Student: Which surface of the target, a dUTPase from Bacillota, does this 82-residue minibinder cover? These are the two chains at the start.
Target: MNLKNLFVMQEKLDEYIINQHNLQDKPLLPQKLLALQVEIAELANETRCFKYWSTKGPSSKDVILEEYVDCLHFILTIGLEKNYTDISLTIPDVSLQADITDKFTNLYIDVNDFIICPSKDHYQTLFEDFLLLGKYLNFTDEDIEKGYHKKNFINHQRQVIGY
Starting binder: MTKLQKALVEAIEENAEISRAAKEALEETMRMLKEDPGNKVLGKLAYNLYHDEARAVVKVRDLARFLEEAGGDGSYAEELIK

Structure prediction before any mutation:
């Protein structure tokens, strides 16, 4: 996965949002972290992993990927705000029998750890565990990159009105 | 400057111009799309230019880092891609 390119694309989008809404030099970390928590919940809802009372299966792969990419947008913009963009991520090998519900619980633990102590190490752990979740959801790096590229451009178009 | 430093400076400037040219073409393409929003050719062009700019920015930043490792001053590169 080309992290440098993802951060550049998110940086471009963030600059348009900042200019459109006059947010120059305004700290937005609490808003971005709350938005990430919301998007993680929306992703979990589409997987339906925690709905032990239901026999209905998960949403389509494309719907789940869209919510996954929405989470990625907030992870990238959080990294940009903290200037945690020169990072090296190590993703462990996966067990295909892992419980997806535990992976979502671990992500919320990682978000809370970052809220309490917004260190580069906690950011890297959050990002690593998020990418690990993507592997358990059967997304390739190509799936994620293509989904992000498309969504980032669409969001850019929505921000840029009247050149 | 050493021969390597000069080559890196030239590469930085070339990729910065690619970034600037892609950005300018994108801005014009977006203006045209506003007047013709269903135009698939312009839509694909805008998408490609948006990503061309991003790739060129990555290259400029990487080359600036290599210039610093080679003993040069790469700090000016960010101004070229604004």
């Amino acid at each position: 996965m080309n992290l440098k390119n993802l951060f550049v694309m998110q940086e471009k989008l963030d600059e348009y949002i900042i200019n459109q809404h006059n947010l120059q030099d305004k700290p937005l970390l609490p808003q971005k972290l709350l938005a990430l928590q919301v998007e993680i919940a929306e992703l979990a809802n589409e997987t339906r992993c925690f709905k032990y009372w239901s026999t209905k299966g998960p949403s389509s792969k494309d719907v789940i990927l869209e919510e996954y990419v929405d989470c990625l947008h907030f992870i990238l913009t959080i990294g940009l705000e903290k200037n945690y963009t020169d990072i090296s991520l190590t993703i462990p090998d996966v067990s295909l029998q892992a419980d997806i519900t535990d992976k979502f619980t671990n992500l919320y633990i990682d978000v809370n750890d970052f809220i309490i102590c917004p260190s580069k190490d906690h950011y890297q752990t959050l990002f690593e565990d998020f990418l690990l979740l993507g592997k358990y959801l059967n997304f390739t790096d190509e799936d994620i990159e293509k989904g992000y590229h498309k969504k980032n451009f669409i969001n850019h178009q929505r921000q840029v009105i009247g050149y | 400057m050493t021969k390597l430093q000069k080559a890196l400076v030239e590469a930085i400037e070339e990729n910065a111009e690619i970034s600037r040219a892609a950005k300018e073409a994108l801005e014009e393409t977006m203006r045209m799309l506003k007047e013709d929003p269903g135009n698939k050719v312009l839509g694909k062009l805008a998408y490609n230019l948006y990503h061309d700019e991003a790739r060129a920015v990555v290259k400029v930043r990487d080359l600036a880092r290599f210039l610093e490792e080679a003993g040069g001053d790469g700090s000016y590169a960010e101004e070229l891609i604004k």

Tutor: It covers a helical patch built from two parts of the chain: an early helix carrying K4, N5, V8, M9, E11 and K12, and a late helical stretch carrying H149, N152, F153, H156, Q157 and V160. The patch mixes greasy and aromatic side chains with charged ones. The binder answers with two helices. From helix 1, M30 rests against Q157 and V160. Helix 2 does most of the work: Y47 and Y50 sit against F153, Y50 also hydrogen-bonds to N152, V57 and V58 cover V8, and E53, R61 and D62 pair with K12, E11 and K4. Both the structures and the effects on binding we discuss are computed; nothing here has been measured.

Student: Take R31A/H51Q/R55Q first. R31 is on helix 1, the other two on helix 2. What happens?

Tutor: The variant ranks higher, so all three mutations are carried into the working design. The contacts don't explain why. Residue 31 has no steady target contact before or after, Q51 touches M9 and H149 just as H51 did, and residue 55 stays at the margin near N5. The binder's P37, in the loop, now reaches the target's Y163, but no single mutation can be credited.

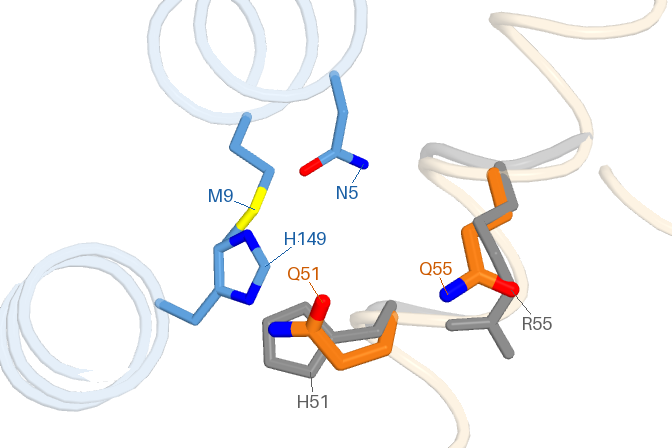
Close-up of H51Q and R55Q with target residues N5, M9 and H149; old side chains are gray, new ones orange and target residues blue. Here and below, any dashes link polar atoms that lie close in one sampled model; only those that persist from model to model count as bonds in the text.

Student: Next, three changes on helix 2: A46S/Y50Q/Q51H.

Tutor: This is predicted to weaken binding severely, so the working design stands. Y50 had touched M9, K12, N152, F153 and H156; Q50 keeps only M9 and the hydrogen bond to N152. S46 loses A46's contact with F153, and H51 keeps H149 but not M9. Losing a large aromatic side chain at 50 probably contributes, though the three mutations aren't separated.

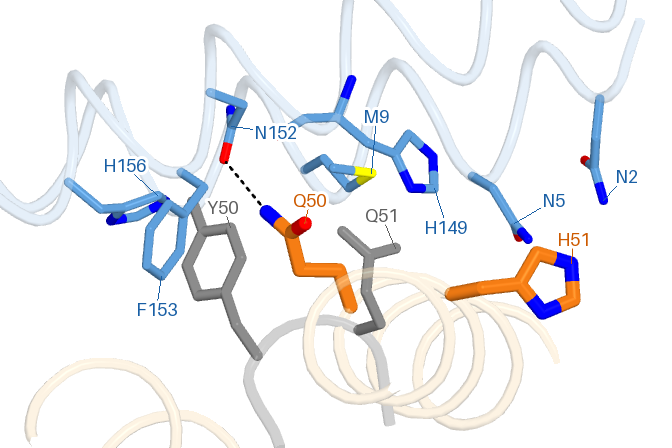
Close-up of Y50Q and Q51H, with target residues including M9, H149, N152, F153 and H156.

Student: And Y50R/A54L/D62S, also on helix 2?

Tutor: Predicted affinity is far lower, and the working design is kept. The model doesn't settle on a reliable placement for this variant, so its new contacts can't be read. What was at stake is clearer: Y50's broad contact, A54's marginal position near N5, V8, M9 and K12, and D62's salt bridge with K4. Serine has no charge to offer K4, but that may be only part of the story.

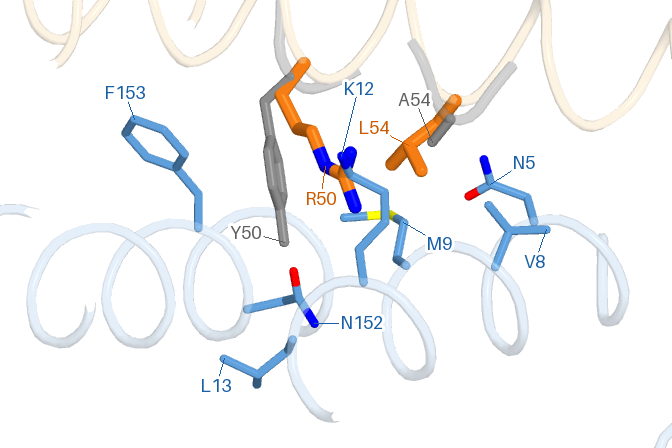
Close-up of Y50R and A54L, laid onto the earlier design's pose, with target residues including V8, M9, K12, N152 and F153.

Student: What about two phenylalanines, Y50F/Q51F?

Tutor: They are computed to be very unfavorable together, and neither is carried forward. F50 still touches M9, K12, N152 and H156, but it loses F153 and the hydrogen bond to N152. F51 holds H149 and gives up M9. Phenylalanine lacks tyrosine's hydroxyl, which likely accounts for the lost hydrogen bond; how much of the drop comes from F51 is unknown.

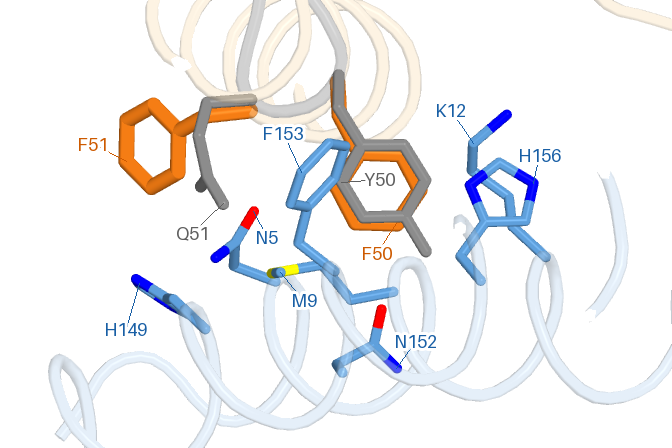
Close-up of Y50F and Q51F, with target residues including M9, K12, H149, N152, F153 and H156.

Student: Now a single mutation on helix 1, M30Y.

Tutor: It is predicted to strengthen binding, and Y30 joins the working design. M30 touched Q157, V160 and I161. Y30 keeps all three, adds F153 and H156, and hydrogen-bonds to H156. Its neighbor K34 also gains contact with I161. Since nothing else changed, the gain belongs to this mutation, plausibly because tyrosine is a larger, aromatic side chain that can also hydrogen-bond.

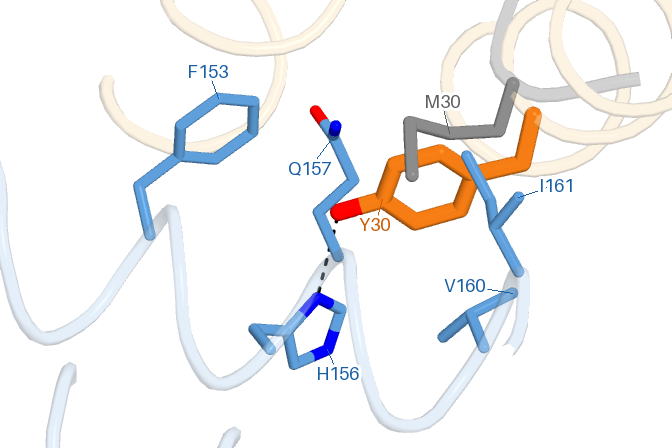
Close-up of M30Y with target residues F153, H156, Q157, V160 and I161.

Student: How does P37V/Y50F/D62L do, with one change in the loop and two on helix 2?

Tutor: It ranks far lower, so the working design doesn't change. V37 still meets Y163, and F50 keeps its neighbors but not the hydrogen bond to N152. L62 has no steady target contact where D62 had paired with K4. The likely costs are those two polar links, in shares we can't assign.

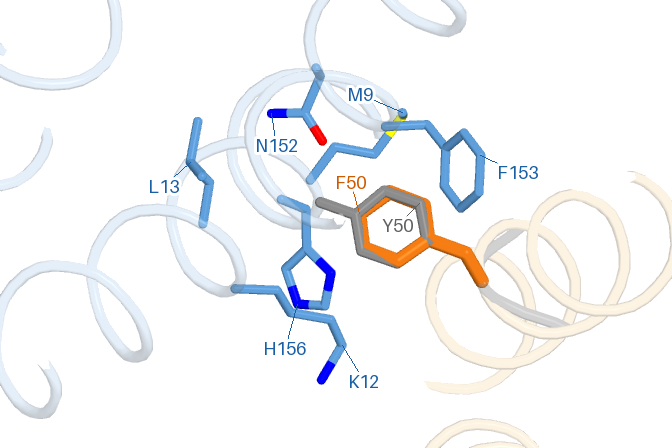
Close-up of Y50F with target residues M9, K12, L13, N152, F153 and H156.

Student: Then K34E/R61A/R65S, which removes three positive charges.

Tutor: This is expected to hurt binding badly, and the working design stays put. E34 still touches I161. A61 can't hold the salt bridge R61 made with E11, while S65 takes away a positive charge that sat close to the target's K4. The lost salt bridge is a reasonable suspect, but this variant alone doesn't prove it.

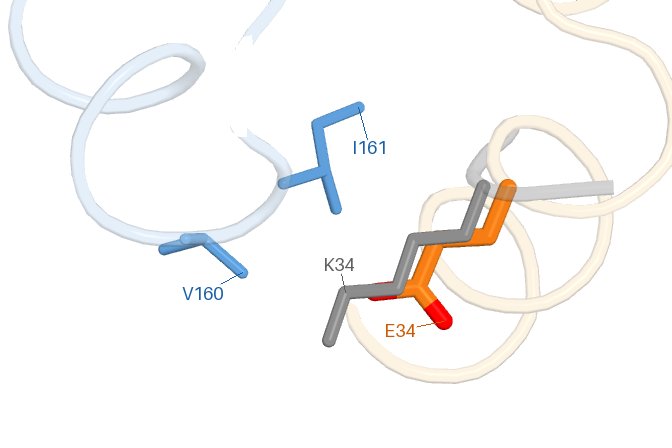
Close-up of K34E with target residues V160 and I161.

Student: Does R61K, on its own, behave differently? It keeps the charge.

Tutor: Predicted affinity is lower, though not drastically, and R61 is retained. K61 touches V8 instead of pairing with E11, and Q51 loses M9. As this is a lone mutation, the drop is its own: positive charge at 61 doesn't seem to be enough if the side chain fails to engage E11.

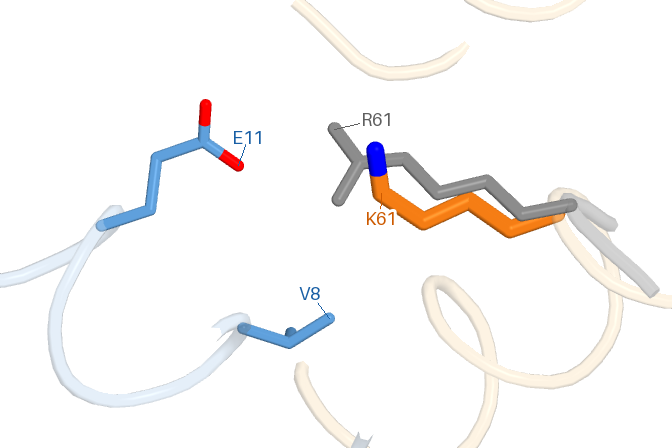
Close-up of R61K with target residues V8 and E11.

Student: And the same swap lower on helix 2, R65K?

Tutor: It makes essentially no difference, so the working design keeps R65. The arginine sits near K4, a like charge. K65 instead forms a salt bridge with the target's D86, yet the prediction hardly moves. The contacts don't tell us why that new pairing brings no benefit.

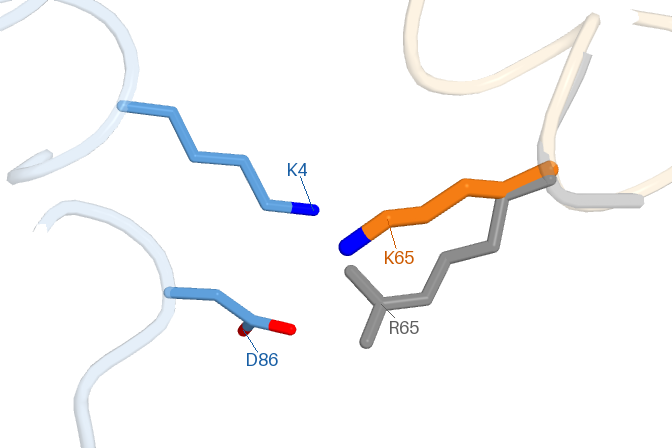
Close-up of R65K with target residues K4 and D86.

Student: Try Y47Q/E53Q, both on helix 2.

Tutor: The pair ranks lower and isn't adopted. Q47 still touches F153, but without an aromatic ring. Q53 replaces the salt bridge to K12 with a hydrogen bond, and Q51 loses M9. A neutral side chain probably suits the positive K12 less well than a glutamate does, though Y47Q may share the blame.

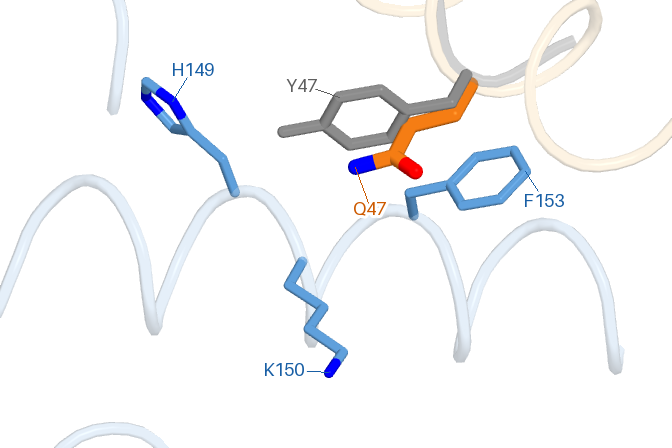
Close-up of Y47Q with target residues H149, K150 and F153.

Student: What if both the tyrosine and the glutamate change, as in Y50H/E53K?

Tutor: Binding is predicted to weaken greatly; the working design remains. Again the model gives no dependable placement, so the new contacts are unknown. K53 would bring a positive charge where E53 had paired with the positive K12, which is likely unhelpful, but Y50H changes a central contact at the same time.

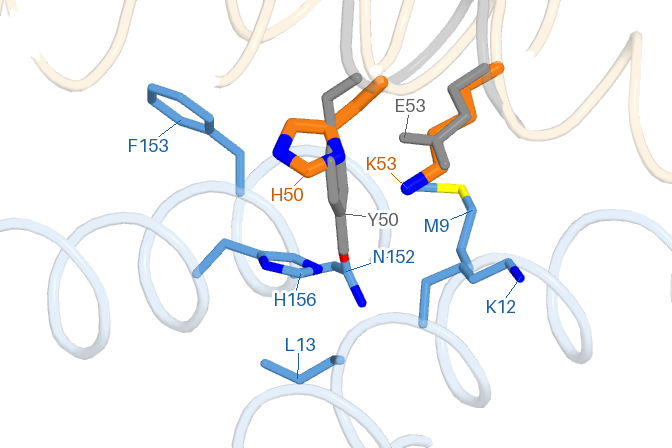
Close-up of Y50H and E53K, with target residues including M9, K12, N152, F153 and H156.

Student: Y30F/E53Q/R61I touches both helices. What then?

Tutor: It is computed to be strongly unfavorable, and none of it is kept. F30 loses I161 and the hydrogen bond to H156, Q53 touches K12 without a salt bridge, and I61 meets K4 and N5 rather than pairing with E11. The whole binder also shifts, bringing its K23 near K12. With so much moving, the most we can infer is that lost charge pairing contributes.

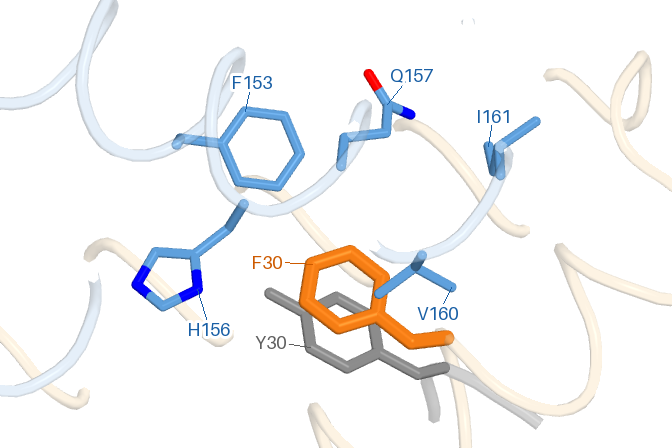
Close-up of Y30F with target residues F153, H156, Q157, V160 and I161.

Student: Back to two positions changed earlier: Q51L/Q55E.

Tutor: This variant is expected to help, and both mutations enter the working design. L51 touches M9 and H149, where Q51 had been holding only M9, and Y47 gains K150. E55 has no steady target contact. A greasy side chain plausibly suits M9, but E55 was never tested apart from L51.

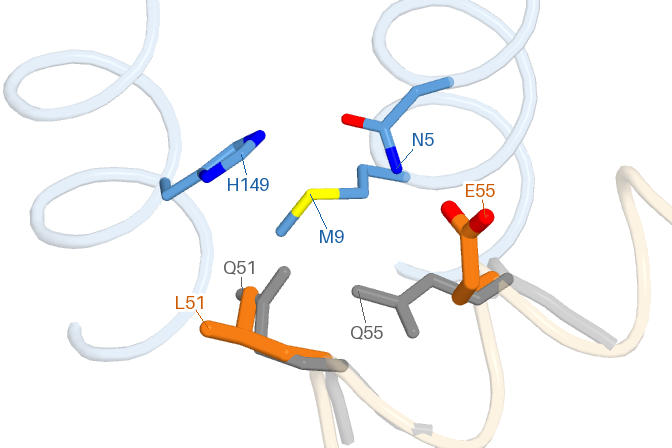
Close-up of Q51L and Q55E with target residues N5, M9 and H149.

Student: Does E53D/R61H keep the charge pairs?

Tutor: Only one of them, and the variant ranks lower, so it is set aside. D53 still forms the salt bridge with K12. H61 loses the one with E11 and only grazes V8. That fits the idea that R61's pairing matters, without clearing the shorter D53 of blame.

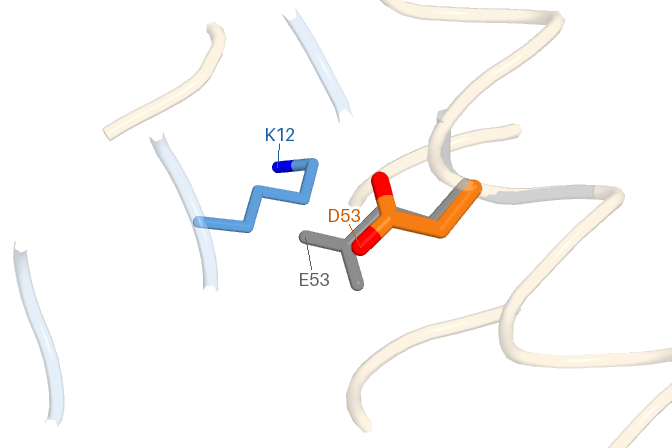
Close-up of E53D with target residue K12.

Student: How about Y30F/Y50F/L51M, which keeps every side chain fairly greasy?

Tutor: It is predicted to weaken binding, and the working design is unchanged. All three positions keep their target neighbors. What disappears is Y30's hydrogen bond to H156, Y50's to N152, and Y47's contact with K150. The missing hydroxyls are a likely cause, though L51M can't be ruled out.

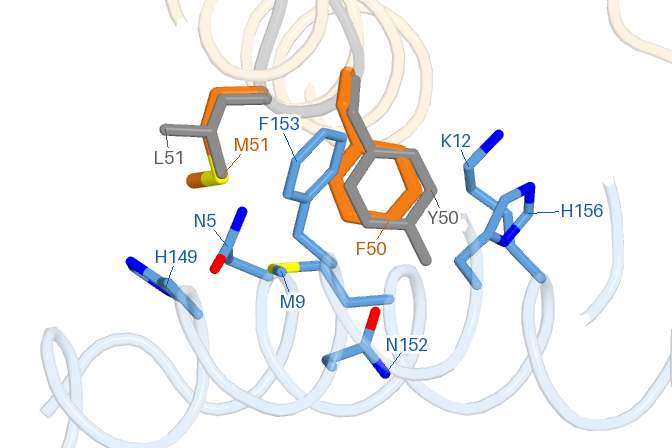
Close-up of Y30F's companions Y50F and L51M, with target residues including M9, K12, H149, N152, F153 and H156.

Student: And P37D/E53L?

Tutor: Predicted affinity is lower, so P37 and E53 stay. D37 has only a marginal contact with Y163, and L53 has no steady contact with the target at all. Leucine carries no charge to pair with K12, a probable part of the loss.

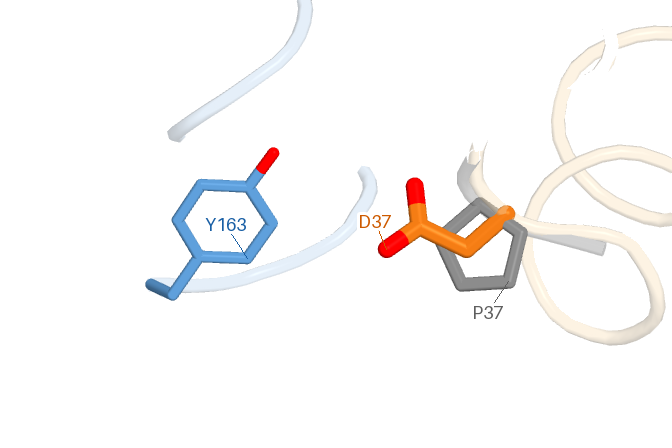
Close-up of P37D with target residue Y163.

Student: What does Y30F/E53P/R65H do?

Tutor: It ranks far lower and isn't carried forward. F30 loses H156 and I161, P53 is left at the edge of K12 with no salt bridge, and H65 has no steady contact. Y50 gains a hydrogen bond to H156, while Y47 loses H149. Proline generally fits poorly inside a helix, so E53P is a strong suspect, but not an isolated one.

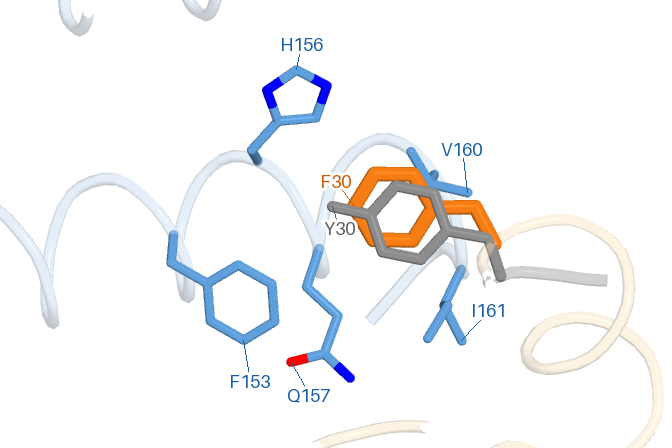
Close-up of Y30F with target residues F153, H156, Q157, V160 and I161.

Student: So which design comes out on top?

Tutor: The working design that took on Q51L/Q55E. Compared with the start it carries M30Y, R31A, H51L and R55E, and its predicted affinity is far higher, with a confidently modelled interface.
Final binder: MTKLQKALVEAIEENAEISRAAKEALEETYAMLKEDPGNKVLGKLAYNLYLDEAEAVVKVRDLARFLEEAGGDGSYAEELIK

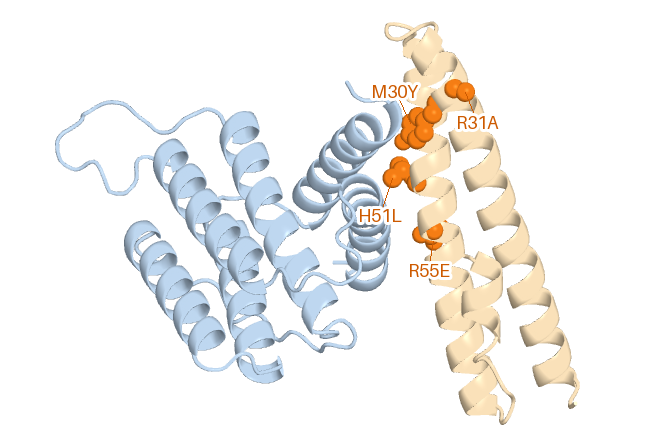
The whole final complex, target in pale blue and binder in pale orange, with the side chains that differ from the start shown as orange spheres.

Student: What does this target want from a binder?

Tutor: The predictions favor aromatic side chains that can also hydrogen-bond against the late helical stretch. Y30 has the clearest support, since M30Y helped by itself. At Y50, glutamine, arginine, histidine and phenylalanine all came with lower rankings, though always alongside other mutations. Y47 was tested only once, also in company.

Position 51, facing M9 and H149, seems to suit a medium-sized greasy side chain: leucine came with a gain, while phenylalanine and methionine appeared in losing combinations.

Charge should be matched. R61 opposite E11 is best supported, because even lysine alone ranks lower. E53 opposite K12 and D62 opposite K4 look worth keeping, but their replacements were never tested singly. R65 tolerates lysine. V57 and V58 cover V8 and were never varied, so their importance is only inferred from contact.

What to avoid, then, is stripping the hydroxyls from Y30 and Y50, neutralizing or reversing the charges that face K12, K4 and E11, and putting proline in the middle of helix 2. Those are the directions the predictions favor, and only an experiment could show whether the design binds.